The starting design was an antibody Fv modelled against a DUF960 domain-containing protein from Propionispira arboris. All structures and binding effects were predicted by computation, and none was measured.

Target sequence: MFTNKRYITCGISSAIPEELQLALWSMIDNFRASTDIEVDYLQIFSLSNQKGKQKIIHRQEEPVYYNEIVVAFIWNPVENAKIFVVDDGEHSTMMLAEEY

Starting design, numbered sequentially along each chain: VH: QVQLVQSGGEVKKPGASVKVSCKASGYNFNFFEISWVRQAPGQGLEWMGWILALIGRANYEQKFQGRVTMTTDTSTGTAYMELRSLTSDDTAVYYCARESIIRNSPNYIDGFDVWGQGTTVTVSS VL: DIQLTQSPDSLAVSLGERATINCKSSQSLFDSDYNKNELAWYQQKPGQPPKLLIYWASTRASGVPDRFSGSGSGTDFTLTISSLQAEDVAVYYCQQTYEEVYTFGGGTKVDIK

Predicted structure:
């Protein structure tokens, strides 16, 4: 899962800074390096602002995975966004949840 | 075992640069900030900045902006701090220290829970 | 930036007696999302790196003796050593973890009277 060519939607390109896009891909890559939990086709990210820092929740529904991080040094945190990263068998695509 | 191991002490002339390494082991390097903290002889602790490997980004204290560069090599789990245009005021012990960005860990610690042994940099003419 | 003011600068205490160190912040360190005060305490012995004693104002780090306790909230914080031991001779620093531009207090040197 998530070893194929990676794409983003126009919604991601316009709403999510490149450094956050890279962080989300890196969180998937670190999850894939885990030995204990199978990686599903749908990865879910929730972005919020915590005291001027970027809060990122990465989760998968089945099997259950949950990771919550807070990243400083994001000058303008994304206040509220839900992001899906989907592997459709040919491509991996990062999109806003409303684009799914 | 979690540890941070720093490069050895250095003697420099004014105007030179120094690059200190901090090798991490025993944990996921990408999910911890590495801060650099220095201490001049007989003085308190001075935070210089941090670097986060997950995003490849450093944040520098304003005093050091333009003179310091922090980098990482994620393949070896090593952080680097380079300080340029040295003066005698830069004579200090330089420490690296880690802090987790993971907030849902049952073992989350809000602070610098692991420190390197320190690297003495002496700047003398 | 958040400024931390420690008092006193130095303190001499008889063995077995109580040592009290204060740290005052220029602004509140309370994080309402986690219901925690984001203030840490460190001990530094001569020739050694600092060692984390307390985080979240009052939580002892692993392996720290229970004679060390932290208290306070908002802007006013205290580190207490309930019965000073010889090995507690050190400099103690507070640190705010509220902002990512970290700052330390000036330190408090604790000696045996």

CDR-H3 lay along a target strand, where heavy-chain Ile101, Arg103 and Asn104 hydrogen-bonded to the backbone between Tyr66 and Val70. CDR-H1 and CDR-H2 covered a helix running from target Glu19 to Asn30, along with target Ile69 and Val71 to Phe73. Acidic light-chain residues formed salt bridges with target Lys51 and Lys53.

## Trial 1

Heavy-chain Asn104Leu was paired with light-chain Glu100Gln. The asparagine had hydrogen-bonded to the backbone of target Tyr66 and Glu68, and the glutamate had bridged to target Lys53. Predicted affinity fell sharply, and the starting design was kept. Leucine only grazed the strand, and glutamine touched just target Ala72. Either loss of polar bonding could have contributed.

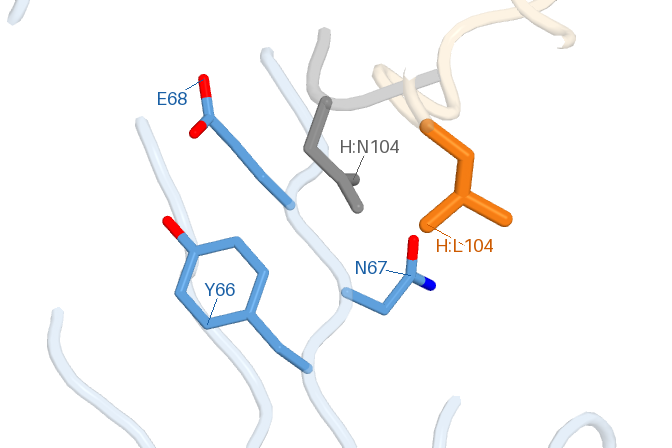
Heavy-chain Asn104Leu beside target Tyr66, Asn67 and Glu68, with the old side chain gray, the new one orange and the target blue. Each close-up shows one of several predicted models, with close polar atoms joined by dashes; the text follows the consensus of the predictions, so the two can differ.

## Trial 2

Heavy-chain Ile102Gln replaced a CDR-H3 residue that had only brushed target Asn67, Glu68 and Ile69. The modelled interaction got stronger, and this became the best design so far. Glutamine hydrogen-bonded to target Asn67, suggesting that an amide suited this polar spot, even though the salt bridge to target Lys53 disappeared.

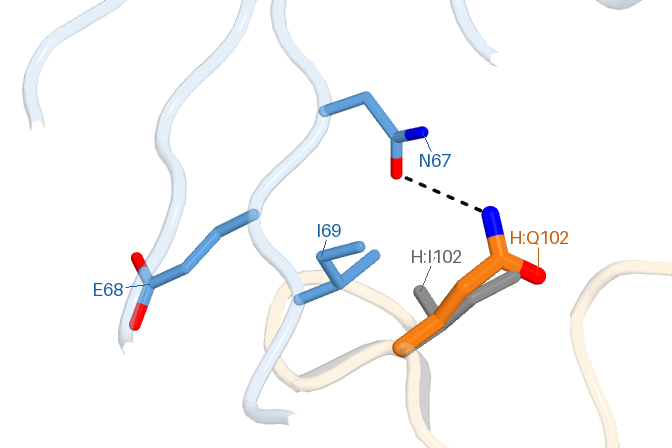
Heavy-chain Ile102Gln beside target Asn67, Glu68 and Ile69.

## Trial 3

Heavy-chain Phe31Tyr added a hydroxyl to a CDR-H1 ring resting against target Asn30 and Ile69. Predicted affinity hardly changed, and the mutation was not kept. Tyrosine also touched target Met27 and hydrogen-bonded to target Asn67, but that bond may only have repaid the cost of taking the hydroxyl out of water.

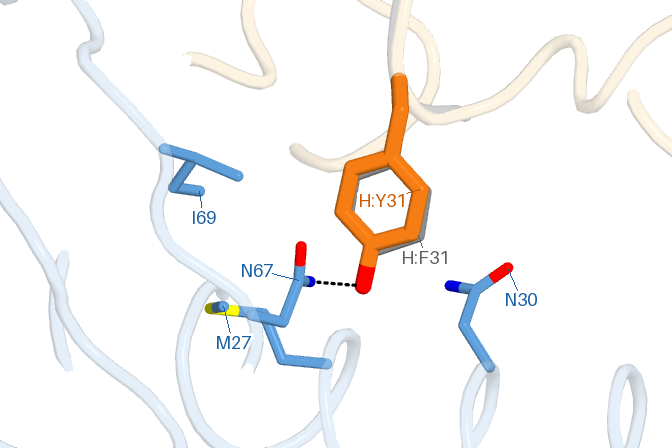
Heavy-chain Phe31Tyr with target Met27, Asn30, Asn67 and Ile69.

## Trial 4

Heavy-chain Leu54Asn altered a CDR-H2 residue that lay against target Ser26 and Met27, with a backbone hydrogen bond to the serine. The mutation was predicted to weaken binding greatly and was dropped. The complex could no longer be modelled reliably, so the new contacts were unknown. A shorter, polar side chain probably covered the helix surface poorly.

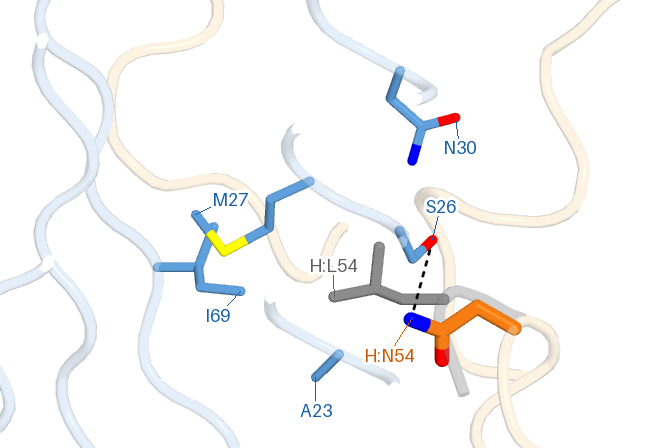
Heavy-chain Leu54Asn near target Ala23, Ser26 and Met27.

## Trial 5

Heavy-chain Asn104Leu, this time alone, replaced the amide bonded to the backbone of target Tyr66 and Glu68. Predicted affinity decreased steeply, leaving the trial 2 design in place. Leucine touched both residues but bonded to neither. Hydrogen bonding to the strand evidently mattered more than nonpolar contact, and this mutation could account for much of the loss in trial 1.

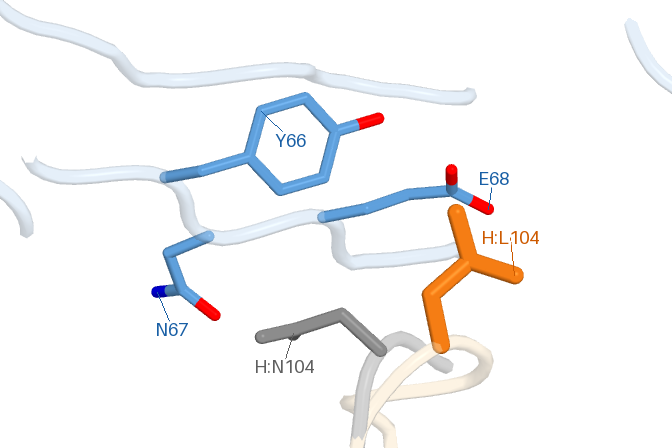
Heavy-chain Asn104Leu against target Tyr66, Asn67 and Glu68.

## Trial 6

Heavy-chain Ile101Lys accompanied light-chain Asp31Glu. The isoleucine had leaned on target Ile69 and paired its backbone with target Val70, while the aspartate had bridged to target Lys51. The modelled interaction became much weaker, and both were discarded. The backbone bond and that bridge survived, but lysine touched target Val71 instead of Ile69, and light-chain Glu38 lost its own bridge to target Lys51. Placing a charge among nonpolar residues was a plausible cause, although the mutations were not separated.

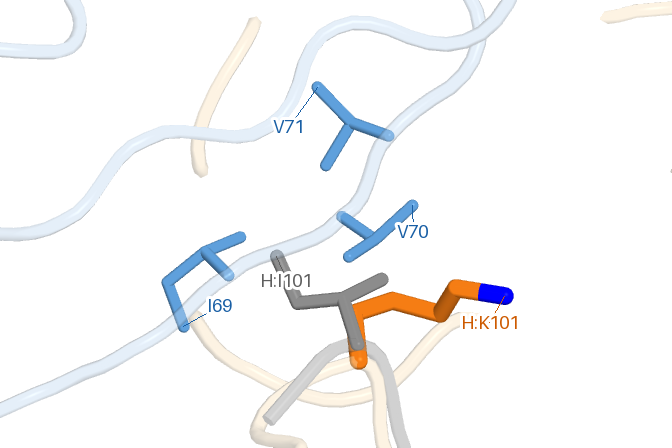
Heavy-chain Ile101Lys beside target Ile69, Val70 and Val71.

## Trial 7

Heavy-chain Asn30Glu and Phe31Tyr changed adjacent CDR-H1 residues. The asparagine had hydrogen-bonded to target Asn30, and the phenylalanine had touched target Asn30 and Ile69. Predicted affinity rose, making this the best design so far. Glutamate kept the hydrogen bond, while tyrosine again reached target Met27 and Asn67. Because tyrosine alone had been neutral, the gain probably required glutamate, perhaps as a stronger hydrogen-bond acceptor, either alone or together with the new ring.

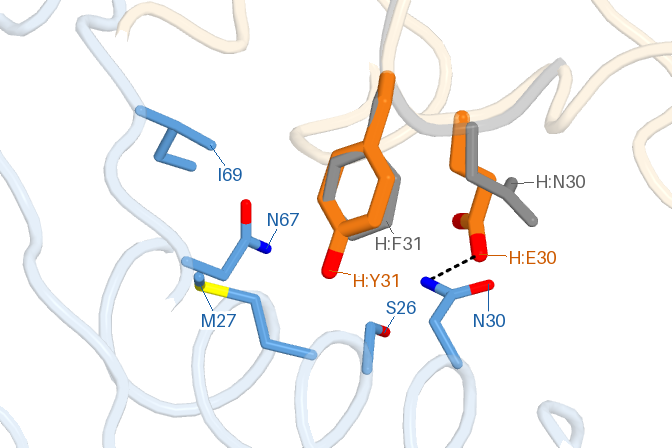
Heavy-chain Phe31Tyr and Asn30Glu near target Met27, Asn30, Asn67 and Ile69.

## Trial 8

Heavy-chain Ser100Pro and light-chain Thr97His affected CDR-H3 and CDR-L3 positions with no consistent target contact. The pair was expected neither to help nor to hurt, and was set aside. Both new residues also stayed clear of the target. Light-chain Ser32 gained a hydrogen bond to target Lys51, without apparent benefit.

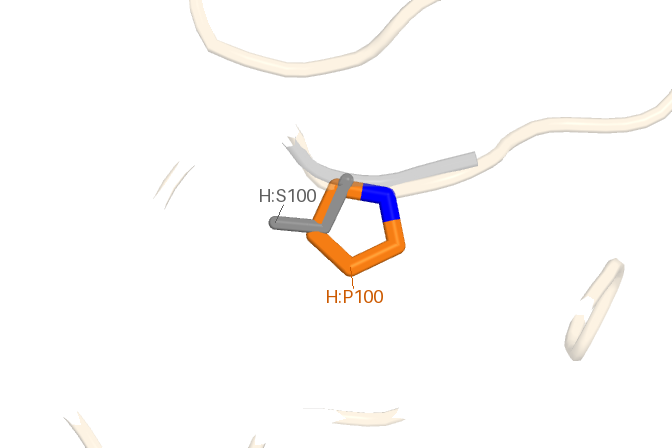
Heavy-chain Ser100Pro, with no target residue close enough to be drawn.

## Trial 9

Heavy-chain Tyr31Phe was combined with heavy-chain Asn104Thr. The tyrosine had bonded to target Asn67, and the asparagine to the backbone of target Tyr66 and Glu68. Predicted affinity decreased, so the trial 7 design stood. Phenylalanine kept the ring contacts without the hydrogen bond, and threonine bonded only to target Glu68. Trials 3 and 5 made threonine the likelier cause, but a role for the lost hydroxyl could not be excluded.

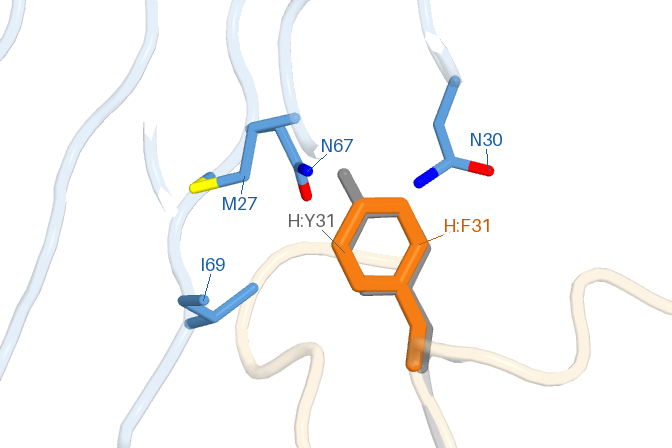
Heavy-chain Tyr31Phe with target Met27, Asn30, Asn67 and Ile69.

## Trial 10

Light-chain Glu100Pro replaced a CDR-L3 residue that by then touched only target Ala72. The modelled interaction stayed about as strong, and glutamate was retained. Proline made only a glancing contact with the alanine. With the bridge to target Lys53 already absent, there was probably little to lose.

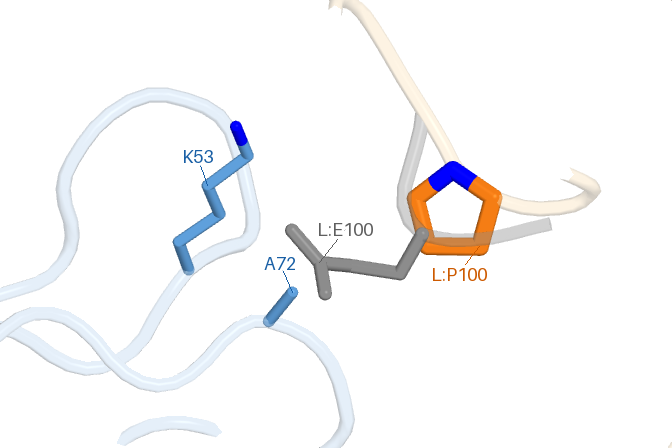
Light-chain Glu100Pro near target Lys53 and Ala72.

## Trial 11

Heavy-chain Ser100Pro and Asp110Asn changed CDR-H3 residues that had no steady contact with the target. Together they were predicted to strengthen binding, and they gave the best design so far. Neither new residue contacted the target steadily. Elsewhere, heavy-chain Asn104 bonded to target Asn67, and light-chain Ser32 and Asp33 engaged target Lys51 as light-chain Asp31 lost its bridge.

The contacts did not clearly explain the gain. Proline restricts the backbone and asparagine removes a charge, so the loop's shape may have changed. Proline had brought no benefit in trial 8, but Asp110Asn was never tested alone.

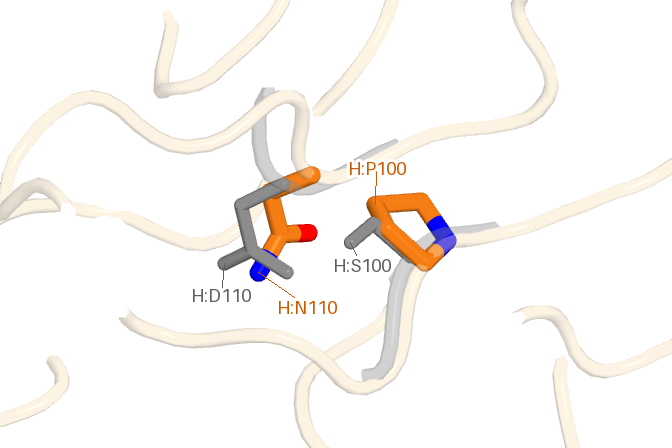
Heavy-chain Ser100Pro and Asp110Asn, with no target residue near enough to be drawn.

## Trial 12

Heavy-chain Tyr31His came with light-chain Glu100Arg. The tyrosine had contacted target Met27, Asn30, Asn67 and Ile69, and the glutamate had regained its bridge to target Lys53. Predicted affinity fell markedly, and neither mutation was adopted. The antibody shifted, histidine only skimmed target Asn30, and arginine touched just target Ala72. The smaller, more polar ring and the positive charge near a lysine could each have been responsible.

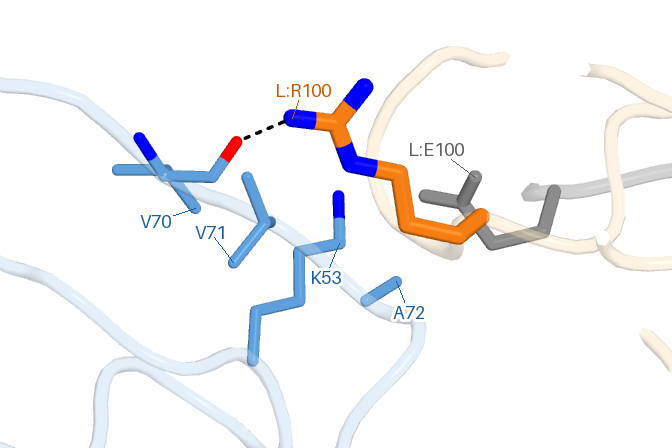
Light-chain Glu100Arg near target Lys53, Val70, Val71 and Ala72.

## Trial 13

Heavy-chain Glu30Leu and Arg57Lys replaced, respectively, a hydrogen-bond partner of target Asn30 and a salt-bridge partner of target Glu19. Predicted affinity was essentially unchanged, and the pair was not carried forward. Leucine rested against target Asn30, while lysine kept the bridge and reached target Ile74. Unless opposing effects cancelled, the glutamate's hydrogen bond was dispensable, which cast doubt on it as the explanation for trial 7.

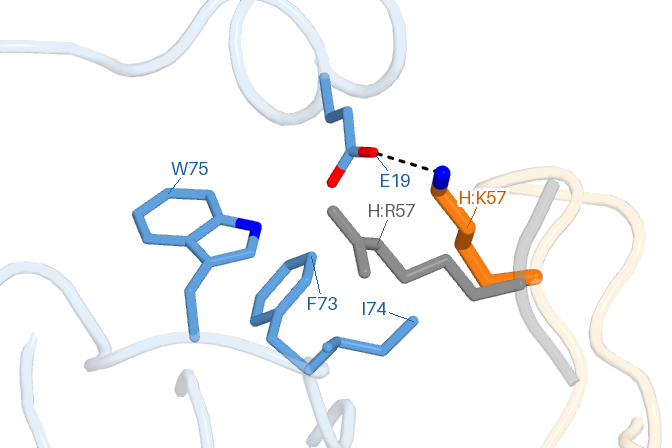
Heavy-chain Arg57Lys with target Glu19, Phe73, Ile74 and Trp75.

## Trial 14

Heavy-chain Gln102Leu and light-chain Ser32Trp replaced residues hydrogen-bonded to target Asn67 and Lys51, respectively. The combination was expected to hurt binding and was dropped. Leucine sat loosely by the strand, as isoleucine originally had, and tryptophan found no lasting contact. The result fitted the preference for glutamine seen in trial 2, though tryptophan may have contributed.

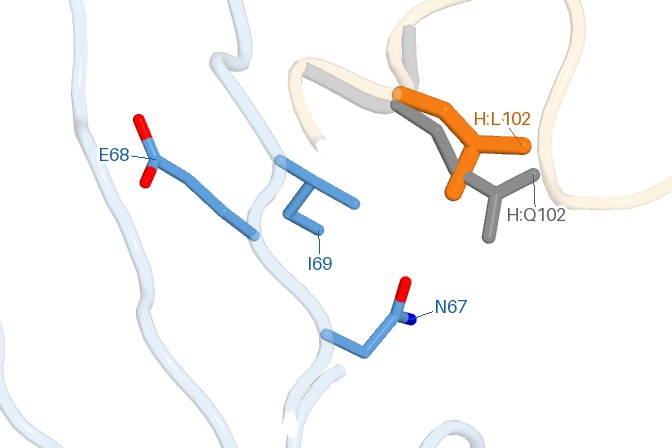
Heavy-chain Gln102Leu beside target Asn67, Glu68 and Ile69.

## Trial 15

Heavy-chain Arg57Asn removed the CDR-H2 charge that paired with target Glu19. The modelled interaction held level, and arginine stayed. Asparagine hydrogen-bonded to the backbone of target Ala72 instead. Either this bond compensated or the salt bridge had contributed little.

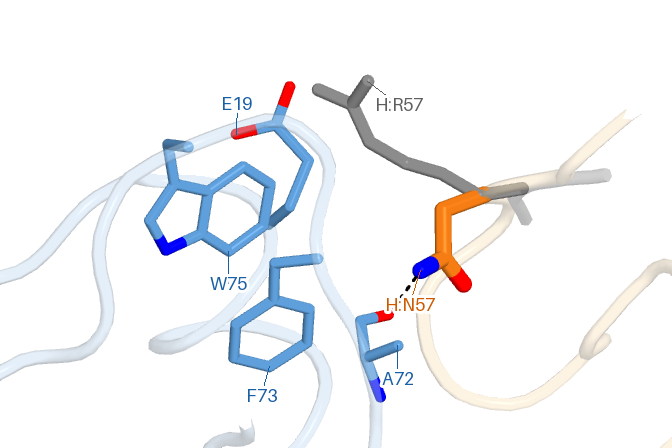
Heavy-chain Arg57Asn near target Glu19, Ala72, Phe73 and Trp75.

## Trial 16

Light-chain Ser32Lys put a positive charge in place of the CDR-L1 hydroxyl bonded to target Lys51. Predicted affinity remained about the same, and the mutation was not kept. The new lysine made no stable target contact, and light-chain Asp33 lost its bridge to target Lys51. Both lost bonds therefore appeared to be of modest value.

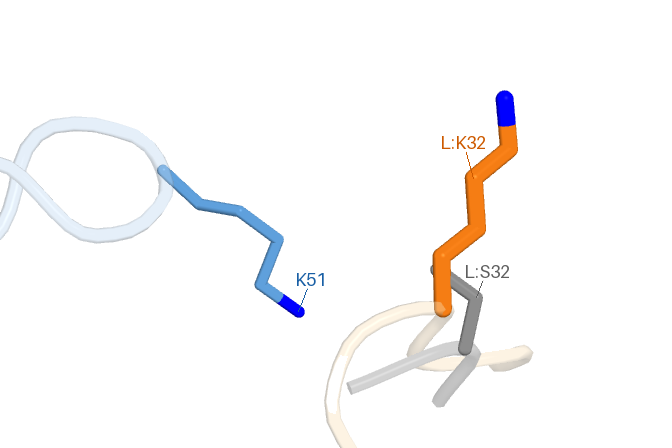
Light-chain Ser32Lys near target Lys51.

## The best design and the target's preferences

The best design overall came from trial 11 and carried heavy-chain Asn30Glu, Phe31Tyr, Ser100Pro, Ile102Gln and Asp110Asn. Its predicted affinity was far higher than that of the starting design, and its interface was modelled with confidence.

Final design: VH: QVQLVQSGGEVKKPGASVKVSCKASGYNFEYFEISWVRQAPGQGLEWMGWILALIGRANYEQKFQGRVTMTTDTSTGTAYMELRSLTSDDTAVYYCAREPIQRNSPNYINGFDVWGQGTTVTVSS VL: DIQLTQSPDSLAVSLGERATINCKSSQSLFDSDYNKNELAWYQQKPGQPPKLLIYWASTRASGVPDRFSGSGSGTDFTLTISSLQAEDVAVYYCQQTYEEVYTFGGGTKVDIK

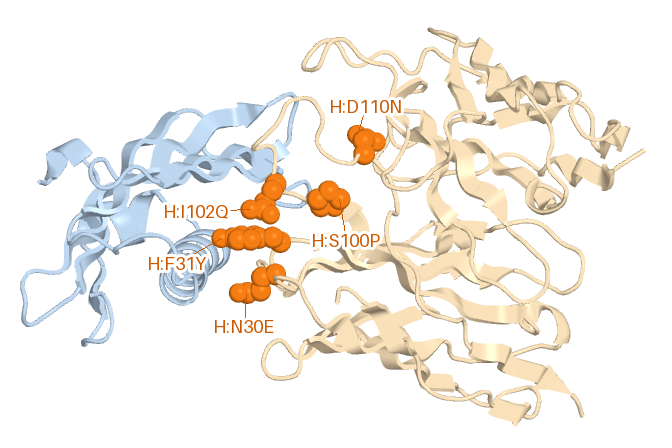
The whole final complex, with the target pale blue, the binder pale orange and side chains that differ from the start shown as orange spheres.

The predictions favored a CDR-H3 that paired its backbone with target Glu68 and Val70 and offered amides to the strand. Heavy-chain Gln102 and Asn104 had the clearest support, and both bonded to target Asn67 in the final model. Heavy-chain Pro100 and Asn110 were favored as a pair, apparently acting indirectly.

Beside these polar contacts, the models preferred nonpolar cover: heavy-chain Leu54 on the helix and, less certainly, heavy-chain Ile101 on target Ile69 and a six-membered aromatic ring at heavy-chain 31 over target Met27 and Ile69. Heavy-chain Glu30 and Tyr31 were favored together, while heavy-chain 57 and light-chain 32 and 100 each tolerated some loss of polar contacts.

The predictions argued most firmly against leucine at heavy-chain 104 and asparagine at heavy-chain 54. With less certainty, they also disfavored an aliphatic residue at heavy-chain 102, threonine at heavy-chain 104, lysine at heavy-chain 101, histidine at heavy-chain 31 and arginine at light-chain 100.